# A nanobody against a PadR C-terminal domain protein: chemistry at a helical site

The target is the transcription regulator PadR C-terminal domain-containing protein from Bacillaceae, and the binder is a nanobody. The site is built mostly from helices and asks for several kinds of chemistry at once. Leu5, Phe8 and Ile9 of the target offer a greasy patch, and Gln12, Asn13 and Gln16 continue it as a polar strip. Leu67, Asp68, Ser71 and Val74 line another part of the site, and the chain ends at Asp75. A good binder has to bury the greasy side chains without stranding the polar ones, and it has to deal with a good deal of negative charge.

Structures and binding effects alike are computed here, not measured; they are plausible, but they remain predictions.

Target sequence: MHSSLTFFIFLQNYKQELEGRYNTYVSIEQAISNYKDNSEESLYRLFTLDYGKRTTKAAIEWCDFTLDKLSTKVD

Starting binder sequence: EVQLQASGGGLVQPGGSLRLSCAASGIAVDSAIFSWYRQAPGKQREVVATILKKGNTAYQDSVEGRFTISRDMAKNTVYLQMNSLKPEDTAVYFCNALRRIGTAEWYWGQGTQVTVSS

Computed backbone of the complex, before any changes:
């Protein structure tokens, strides 16, 4: 079915966007940690980044699961 | 050990053609899903074409009708024929394979530069 292959390529691209987002979060987190600012503000920024990392990683895992399932169904 | 070797990039004028090759070793080209990705400077990497194990193909809208993904079982190679090239096709092109052995495994080749400029 044409729409199944279209969704497959969409998910491949969505995963690329999520990978970029995750790498950005990691880079920012590392920069904050290297600065060694122990302020309450820095701590809350790290909490927000950790949330972003975890939710983005979960979305990447969903993409992998879904691409894997689609690959067995369309092939 | 799985290795993917992309080649065939170059400098071409708008409207020209190039054929990219992805020579695979350690993996048969009909045992995995192969895709061509591209990444322009400062941009997110994106998939442009995919070929399934059974040979069905899919394309990104911006390249459909101009690009063709194919494979040669004897040479164990995946191709991307790129016709009617435009400046916006300028990017590093990468070959990727998704193989399932119990779990999904992703393999990447090195990129080959394609530059479309007058």
């Amino acid at each position: 079915m044409h729409s199944s292959l279209t969704f497959f390529i969409f998910l491949q691209n969505y995963k690329q966007e999520l990978e970029g987002r995750y790498n950005t979060y990691v880079s920012i987190e590392q920069a904050i940690s290297n600065y060694k600012d122990n302020s309450e503000e820095s701590l809350y920024r790290l909490f927000t980044l950790d949330y972003g990392k975890r939710t983005t990683k979960a979305a990447i895992e969903w993409c992998d699961f879904t691409l894997d399932k689609l690959s067995t169904k369309v092939d | 050990e799985v290795q993917l070797q992309a080649s065939g990039g170059g400098l071409v004028q708008p409207g020209g053609s190039l054929r990219l090759s992805c020579a695979a070793s350690g993996i048969a080209v009909d045992s995995a899903i192969f895709s061509w990705y591209r990444q322009a400077p400062g941009k997110q990497r994106e998939v442009v074409a995919t070929i399934l194990k059974k040979g069905n193909t899919a394309y990104q809208d911006s390249v459909e009708g101009r690009f063709t993904i194919s494979r040669d079982m004897a040479k164990n190679t995946v191709y991307l024929q790129m016709n009617s090239l435009k400046p916006e096709d300028t990017a590093v092109y990468f070959c990727n394979a998704l193989r399932r052995i119990g779990t999904a495994e992703w393999y990447w080749g090195q990129g080959t530069q394609v530059t479309v400029s007058s």

Residues are numbered sequentially along each chain, not by an antibody numbering scheme. In the starting model, binder Ser35 (CDR1) and Thr50 (CDR2) each hydrogen-bond to target Gln12. Binder Ile33 packs against Phe8 and Ser71, and Leu52 (CDR2) against Leu5 and Val74. The backbone of framework Val47 hydrogen-bonds to Asn13. In CDR3, Leu98 meets Phe8, Arg100 forms a salt bridge with Asp68, and Trp106 rests on Leu67.

## Step 1: K53R

The binder is changed by K53R, in CDR2. What follows for binding, by prediction, is no net effect, and the parent sequence stays as it was. Lys53 sits beside target Asp75, packing against it and hydrogen-bonding to it through the binder's backbone. Arg53 keeps both contacts and adds a modelled salt bridge with Asp75. The substitution swaps one positive side chain for another, which may be why the extra salt bridge brings no predicted gain.

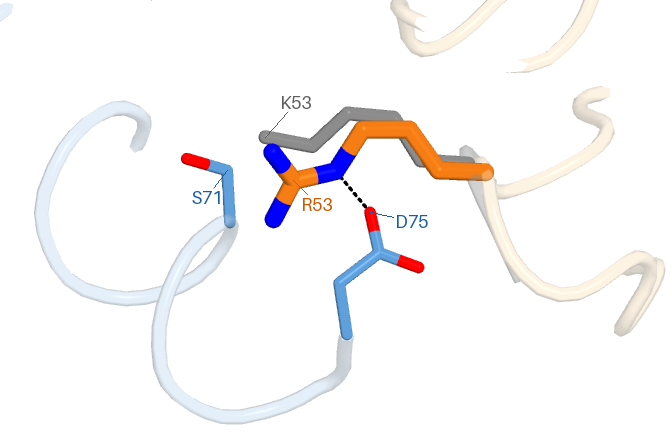
Close-up of K53R, with the old side chain in gray, the new one in orange, and target residues Ser71 and Asp75 in blue. Only one of the repeated predictions is pictured each time, with dashes for its possible hydrogen bonds; the text follows the consensus of the predictions, so the two can differ.

## Step 2: L52G

L52G in the binder, when compared with the parent sequence, is predicted to produce equivalent binding. The substitution is not carried forward. Leu52, in CDR2, packs against target Leu5 and Val74. Glycine has no side chain to do this, and it makes only marginal contact with Leu5 and Asp75. Meanwhile the neighboring binder residue Thr50 picks up a contact with Leu5, which possibly makes up for part of the lost greasy surface.

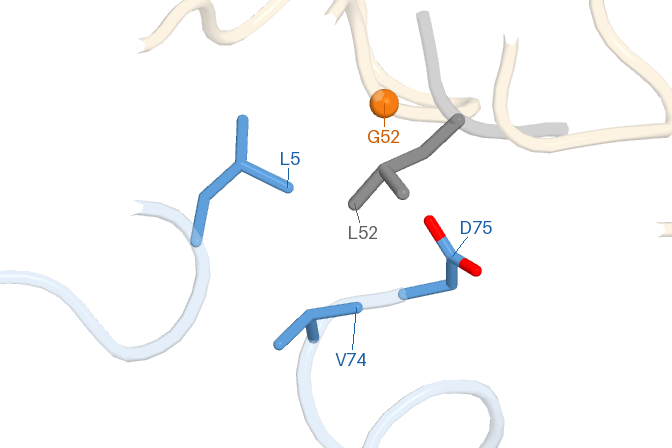
Close-up of L52G, with target residues Leu5, Val74 and Asp75.

## Step 3: T50S

Probably, T50S leaves the binder binding the target less tightly, so the parent sequence is kept. Thr50 is the CDR2 residue that hydrogen-bonds to target Gln12. Serine keeps the hydroxyl group but loses a methyl group. The model gives no dependable placement for the variant, so its contacts cannot be read. Since the polar group survives, the small loss of bulk may matter here, though that is only an inference.

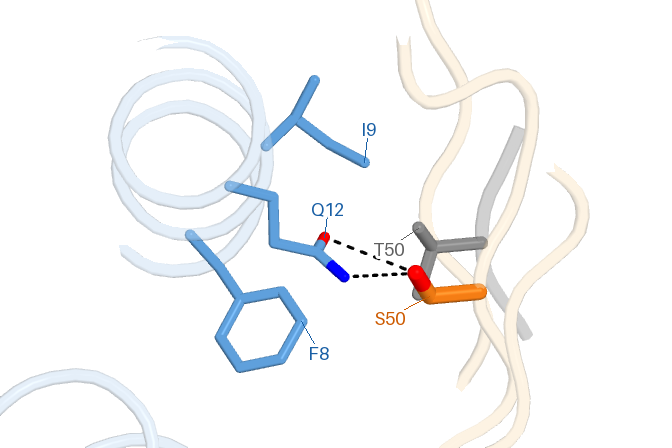
Close-up of T50S, with target residues Phe8, Ile9 and Gln12.

## Step 4: T50Q

With T50Q, binding comes out weaker than for the parent sequence, according to the prediction, and Thr50 stays. The starting contact is the same hydrogen bond to target Gln12. Glutamine is also polar and could in principle hydrogen-bond, but it is longer than threonine. Once more the modelled interface is too uncertain to interpret. Serine is smaller than threonine and glutamine larger, so a reasonable reading is that this position is sensitive to size as well as polarity.

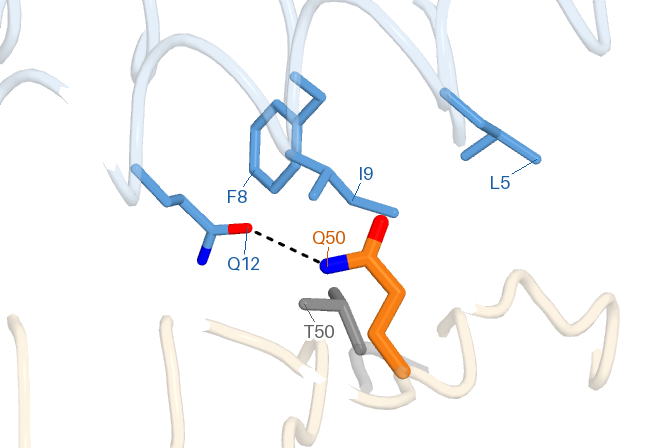
Close-up of T50Q, with target residues Leu5, Phe8, Ile9 and Gln12.

## Step 5: L52H

The binder is changed by L52H. What follows for binding is a predicted impairment, and the parent sequence is retained. Leu52 packs against Leu5 and Val74 of the target, both greasy. Histidine puts a polar ring in that place, a plausible mismatch with such neighbors. The variant's pose is not reliable enough to show which contacts are actually lost.

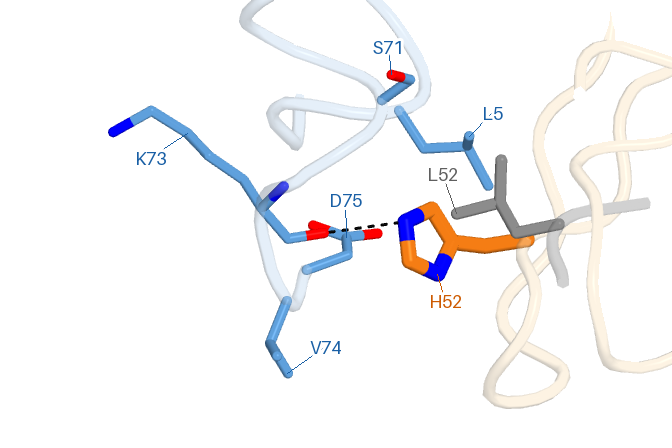
Close-up of L52H, with target residues Leu5, Ser71, Lys73, Val74 and Asp75.

## Step 6: S35Y

S35Y in the binder, when compared with the parent sequence, is predicted to produce looser binding, and it is set aside. Ser35 lies in CDR1 and hydrogen-bonds to target Gln12, the same residue that Thr50 contacts. Tyrosine also carries a hydroxyl group, but on a far larger side chain. Its bulk is the likeliest problem. This stays an inference, because the model does not settle on a trustworthy arrangement for the variant.

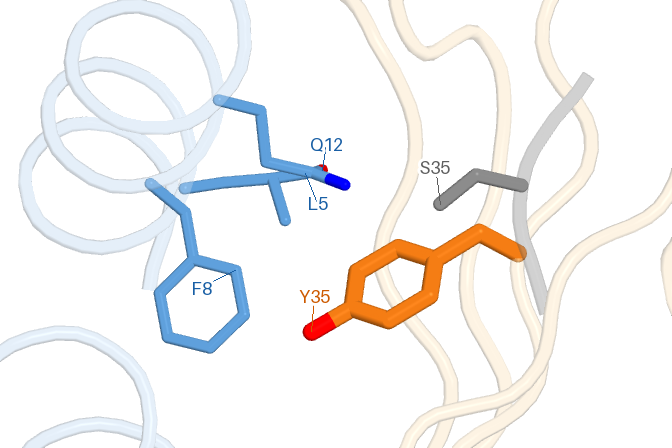
Close-up of S35Y, with target residues Leu5, Phe8 and Gln12.

## Step 7: S35P

Probably, S35P leaves the binder binding the target less tightly, and Ser35 remains in the parent sequence. Proline is much smaller than tyrosine, but its side chain has no polar group with which to replace serine's hydrogen bond to target Gln12. That loss may account for the predicted weakening. As the variant's interface is not confidently modelled, the contacts cannot confirm it.

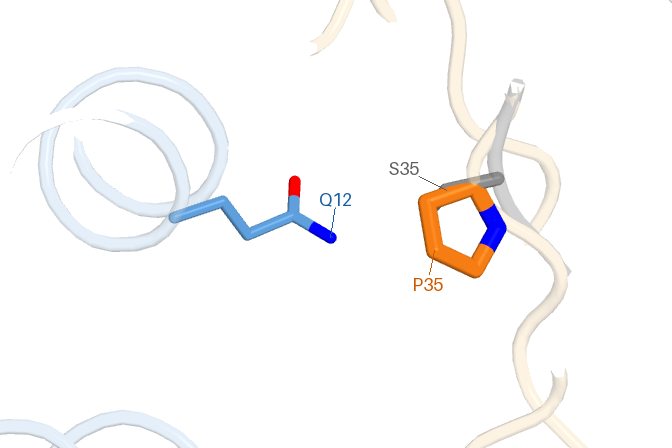
Close-up of S35P, with the variant laid onto the earlier design's pose and target residue Gln12 shown.

## Step 8: N56R

With N56R, binding comes out stronger than for the parent sequence, as predicted, and the substitution is carried forward. Asn56, in CDR2, has no steady contact with the target. Arg56 packs against target Leu5, and its side chain hydrogen-bonds to the backbone of Val74.

The surroundings shift too. Binder Leu52 trades Leu5 for Phe8, and Trp106 gains a contact with Asp64, while Val47 no longer packs on Asn13, nor Lys53 on Asp75. A likely reason for the predicted gain is that a long, polar side chain gives an idle position something to do.

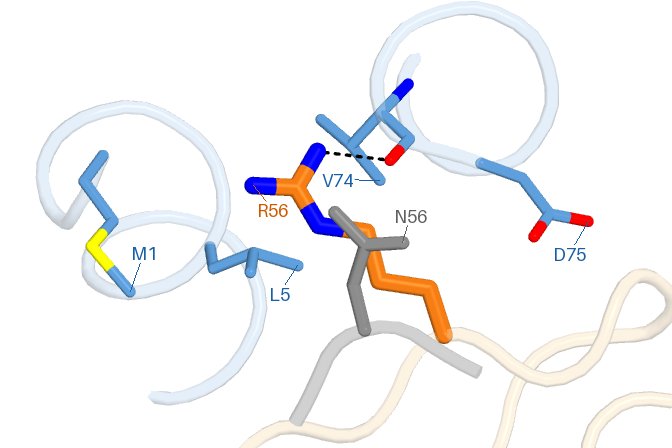
Close-up of N56R, with target residues Met1, Leu5, Val74 and Asp75.

## Step 9: R56Y

The binder is changed by R56Y, starting from the parent sequence that now carries Arg56. What follows for binding is a predicted impairment, and Arg56 stays. Tyr56 only grazes target Leu5 and Val74, and the hydrogen bond to the Val74 backbone is gone.

Nearby, Leu52 returns to Leu5 and gives up Phe8, Lys53 packs on Asp75 again, and the Lys54 side chain hydrogen-bonds to the backbone of Asp75. These gains do not appear to compensate. Tyrosine is large, but it lacks arginine's positive charge and length, which may be what the position uses.

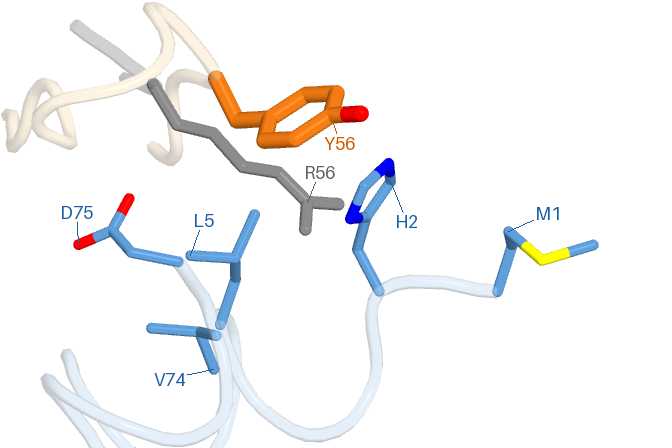
Close-up of R56Y, with target residues Met1, His2, Leu5, Val74 and Asp75.

## Step 10: A104P

A104P in the binder, when compared with the parent sequence, is predicted to produce equivalent binding, and it is not adopted. Ala104 is in CDR3 and has no steady contact with the target; Pro104 has none either. With no contact at stake, an unchanged prediction is unsurprising.

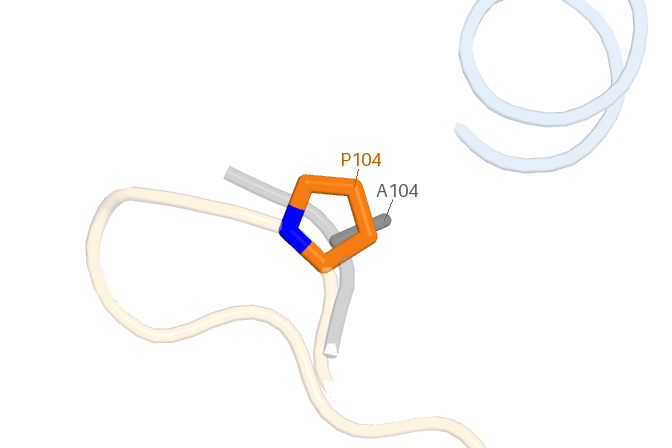
Close-up of A104P, with no target residue close enough to be drawn.

## Step 11: K53R

K53R returns, this time alongside Arg56. Probably, it leaves the binder binding the target just as tightly, and Lys53 is kept. The backbone hydrogen bond from position 53 to target Asp75 is present before and after. No salt bridge with Asp75 appears this time, and binder Trp106 loses its contact with Asp64. The retained contact comes from the backbone, which may explain why lysine and arginine are interchangeable here.

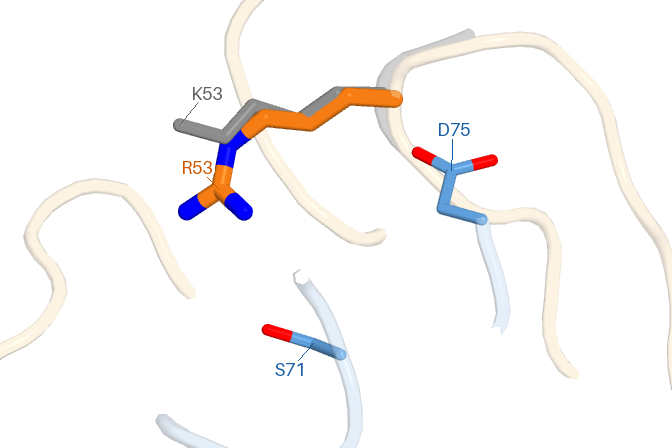
Close-up of K53R in the step 11 background, with target residues Ser71 and Asp75.

## Step 12: W106D

With W106D, binding comes out stronger than for the parent sequence, by prediction, and the substitution is carried forward. Trp106, in CDR3, packs against target Asp64. Asp106 instead forms a salt bridge with target Lys15, and binder Leu98 gains a contact with Leu67.

The new charge has a cost, as it also lies close to Glu19 and Asp64 of the target, which are negative as well. The salt bridge with Lys15 is the likely source of the predicted gain, presumably outweighing that repulsion.

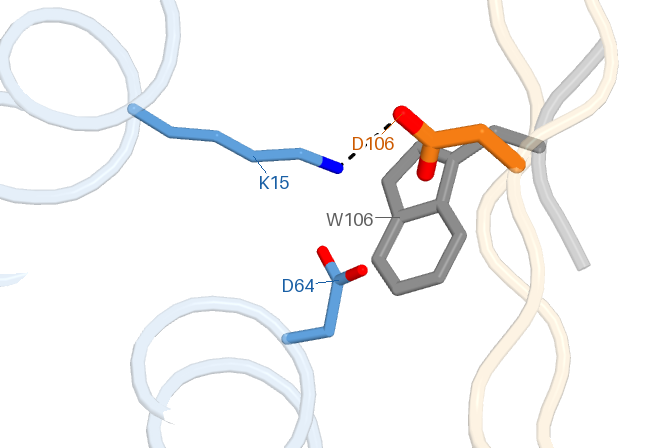
Close-up of W106D, with target residues Lys15 and Asp64.

## Step 13: L52F

The binder is changed by L52F. What follows for binding is a large predicted impairment, and Leu52 stays. In the current parent sequence, Leu52 packs against Phe8, Ser71, Val74 and Asp75 of the target. Phe52 keeps all four and adds Leu5, so its own contacts look richer, not poorer. Elsewhere, Arg56 stops packing on Asp75 and Leu98 loses Leu67. The larger ring may disturb its surroundings, but the contacts do not fully explain so large an effect.

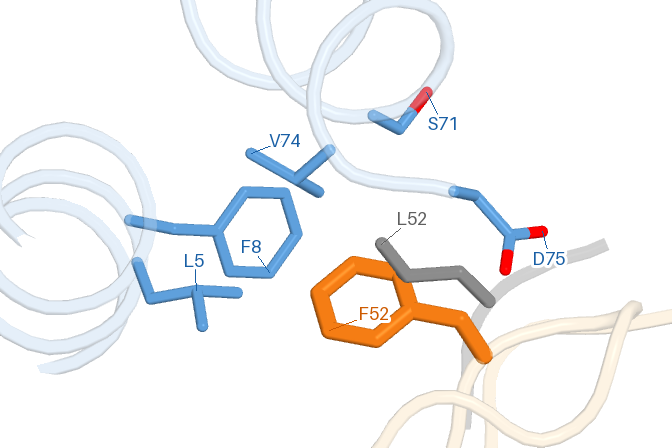
Close-up of L52F, with target residues Leu5, Phe8, Ser71, Val74 and Asp75.

## Step 14: L98F

L98F in the binder, when compared with the parent sequence, is predicted to produce tighter binding, and it is carried forward. Leu98, in CDR3, packs against Asp64 and Leu67 of the target. Phe98 keeps Asp64 but drops Leu67, so the listed contacts shrink while the prediction improves. The contacts do not explain this result. A larger aromatic surface could help in ways they miss, but nothing here shows it.

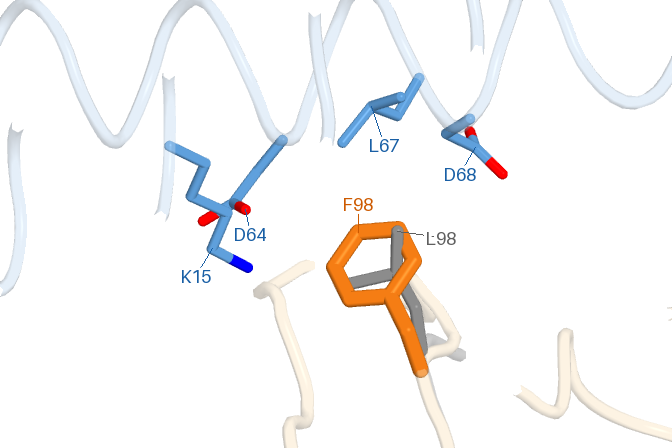
Close-up of L98F, with target residues Lys15, Asp64, Leu67 and Asp68.

## Step 15: R100N

Probably, R100N leaves the binder binding the target just as tightly, and Arg100 is retained. In the current parent sequence, this CDR3 residue packs against target Phe65 and Asp68. Asn100 is shorter and uncharged; it loses Phe65 but still reaches Asp68, where Phe98 now packs as well. That added contact may offset the loss. The positive charge at position 100 does not seem essential in this background.

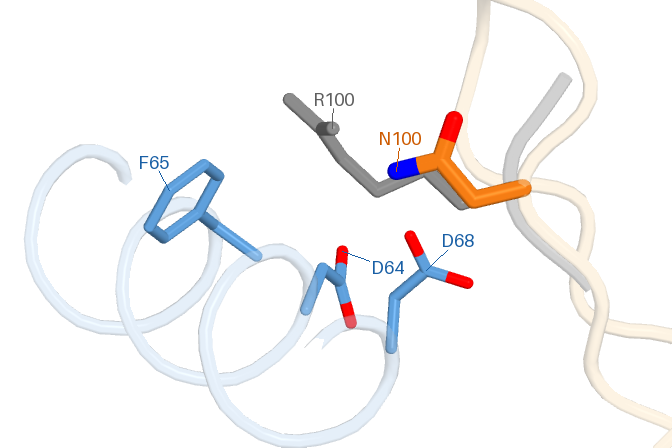
Close-up of R100N, with target residues Asp64, Phe65 and Asp68.

## Step 16: L52G

L52G is tried again, now with Arg56, Phe98 and Asp106 in place. With it, binding comes out far weaker than for the parent sequence, as predicted, and Leu52 is kept. Leu52 packs against Phe8, Val74 and Asp75 of the target, whereas Gly52 barely meets Asp75.

The damage spreads. Thr50 loses its hydrogen bond to Gln12, and Arg56 loses both its packing on Leu5 and its hydrogen bond to the Val74 backbone. New contacts from Thr50 to Leu5 and Ile9, and from Phe98 to Leu67, do not appear to make up for this. In step 2, Arg56 was not yet there to be disturbed, which may be why the same substitution looked harmless.

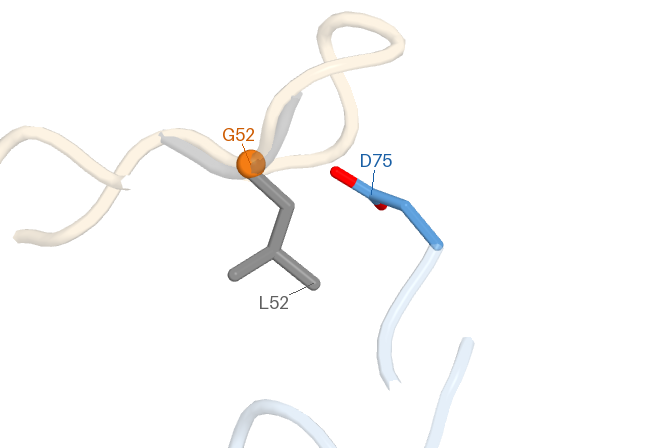
Close-up of L52G in the step 16 background, with the old binder laid onto the new pose and target residue Asp75 shown.

## The final design

The best design overall is the starting nanobody with N56R, W106D and L98F. It is predicted to bind far better than the start, and its interface is modelled with confidence.

Final binder sequence: EVQLQASGGGLVQPGGSLRLSCAASGIAVDSAIFSWYRQAPGKQREVVATILKKGRTAYQDSVEGRFTISRDMAKNTVYLQMNSLKPEDTAVYFCNAFRRIGTAEDYWGQGTQVTVSS

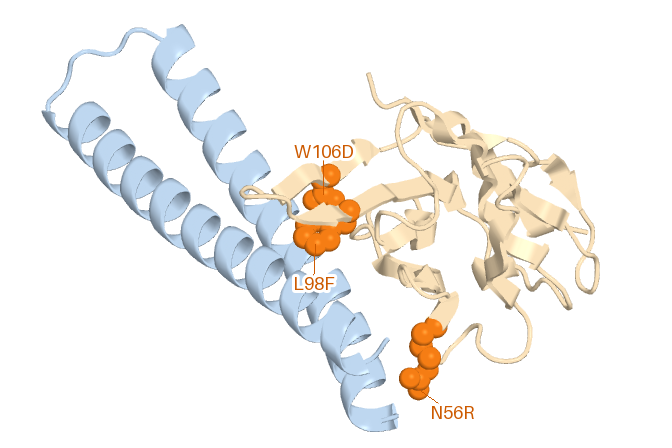
The whole final complex, with the target in pale blue, the binder in pale orange, and the side chains that differ from the start as orange spheres.

## What this target wants from a binder

The predictions favor a small polar pair at the center, Ser35 and Thr50, both hydrogen-bonding to target Gln12. Every replacement tried at these two positions is predicted to weaken binding, whether larger, smaller or unable to hydrogen-bond through its side chain. They are best left alone.

Position 52 calls for a medium-sized greasy side chain against Phe8 and Val74. Histidine and phenylalanine are both predicted to hurt. Glycine is predicted to be harmless in the starting background but very costly in the later one, so the value of Leu52 depends on its neighbors.

Position 56 favors arginine, which reaches Leu5 and the Val74 backbone; asparagine and tyrosine are both predicted to be worse. Position 53 needs only a backbone contact with Asp75, and lysine and arginine serve equally well in the predictions.

In CDR3, an acidic residue at 106 is favored for its salt bridge with Lys15, despite the nearby Glu19 and Asp64. Phenylalanine is preferred over leucine at 98, for reasons the contacts leave open. Position 100 tolerates the loss of its charge, and position 104 accepts proline, at least in the backgrounds tested.

The main things to avoid are bulk at 35, any change of size at 50, and a polar, oversized or missing side chain at 52 once Arg56 is in place.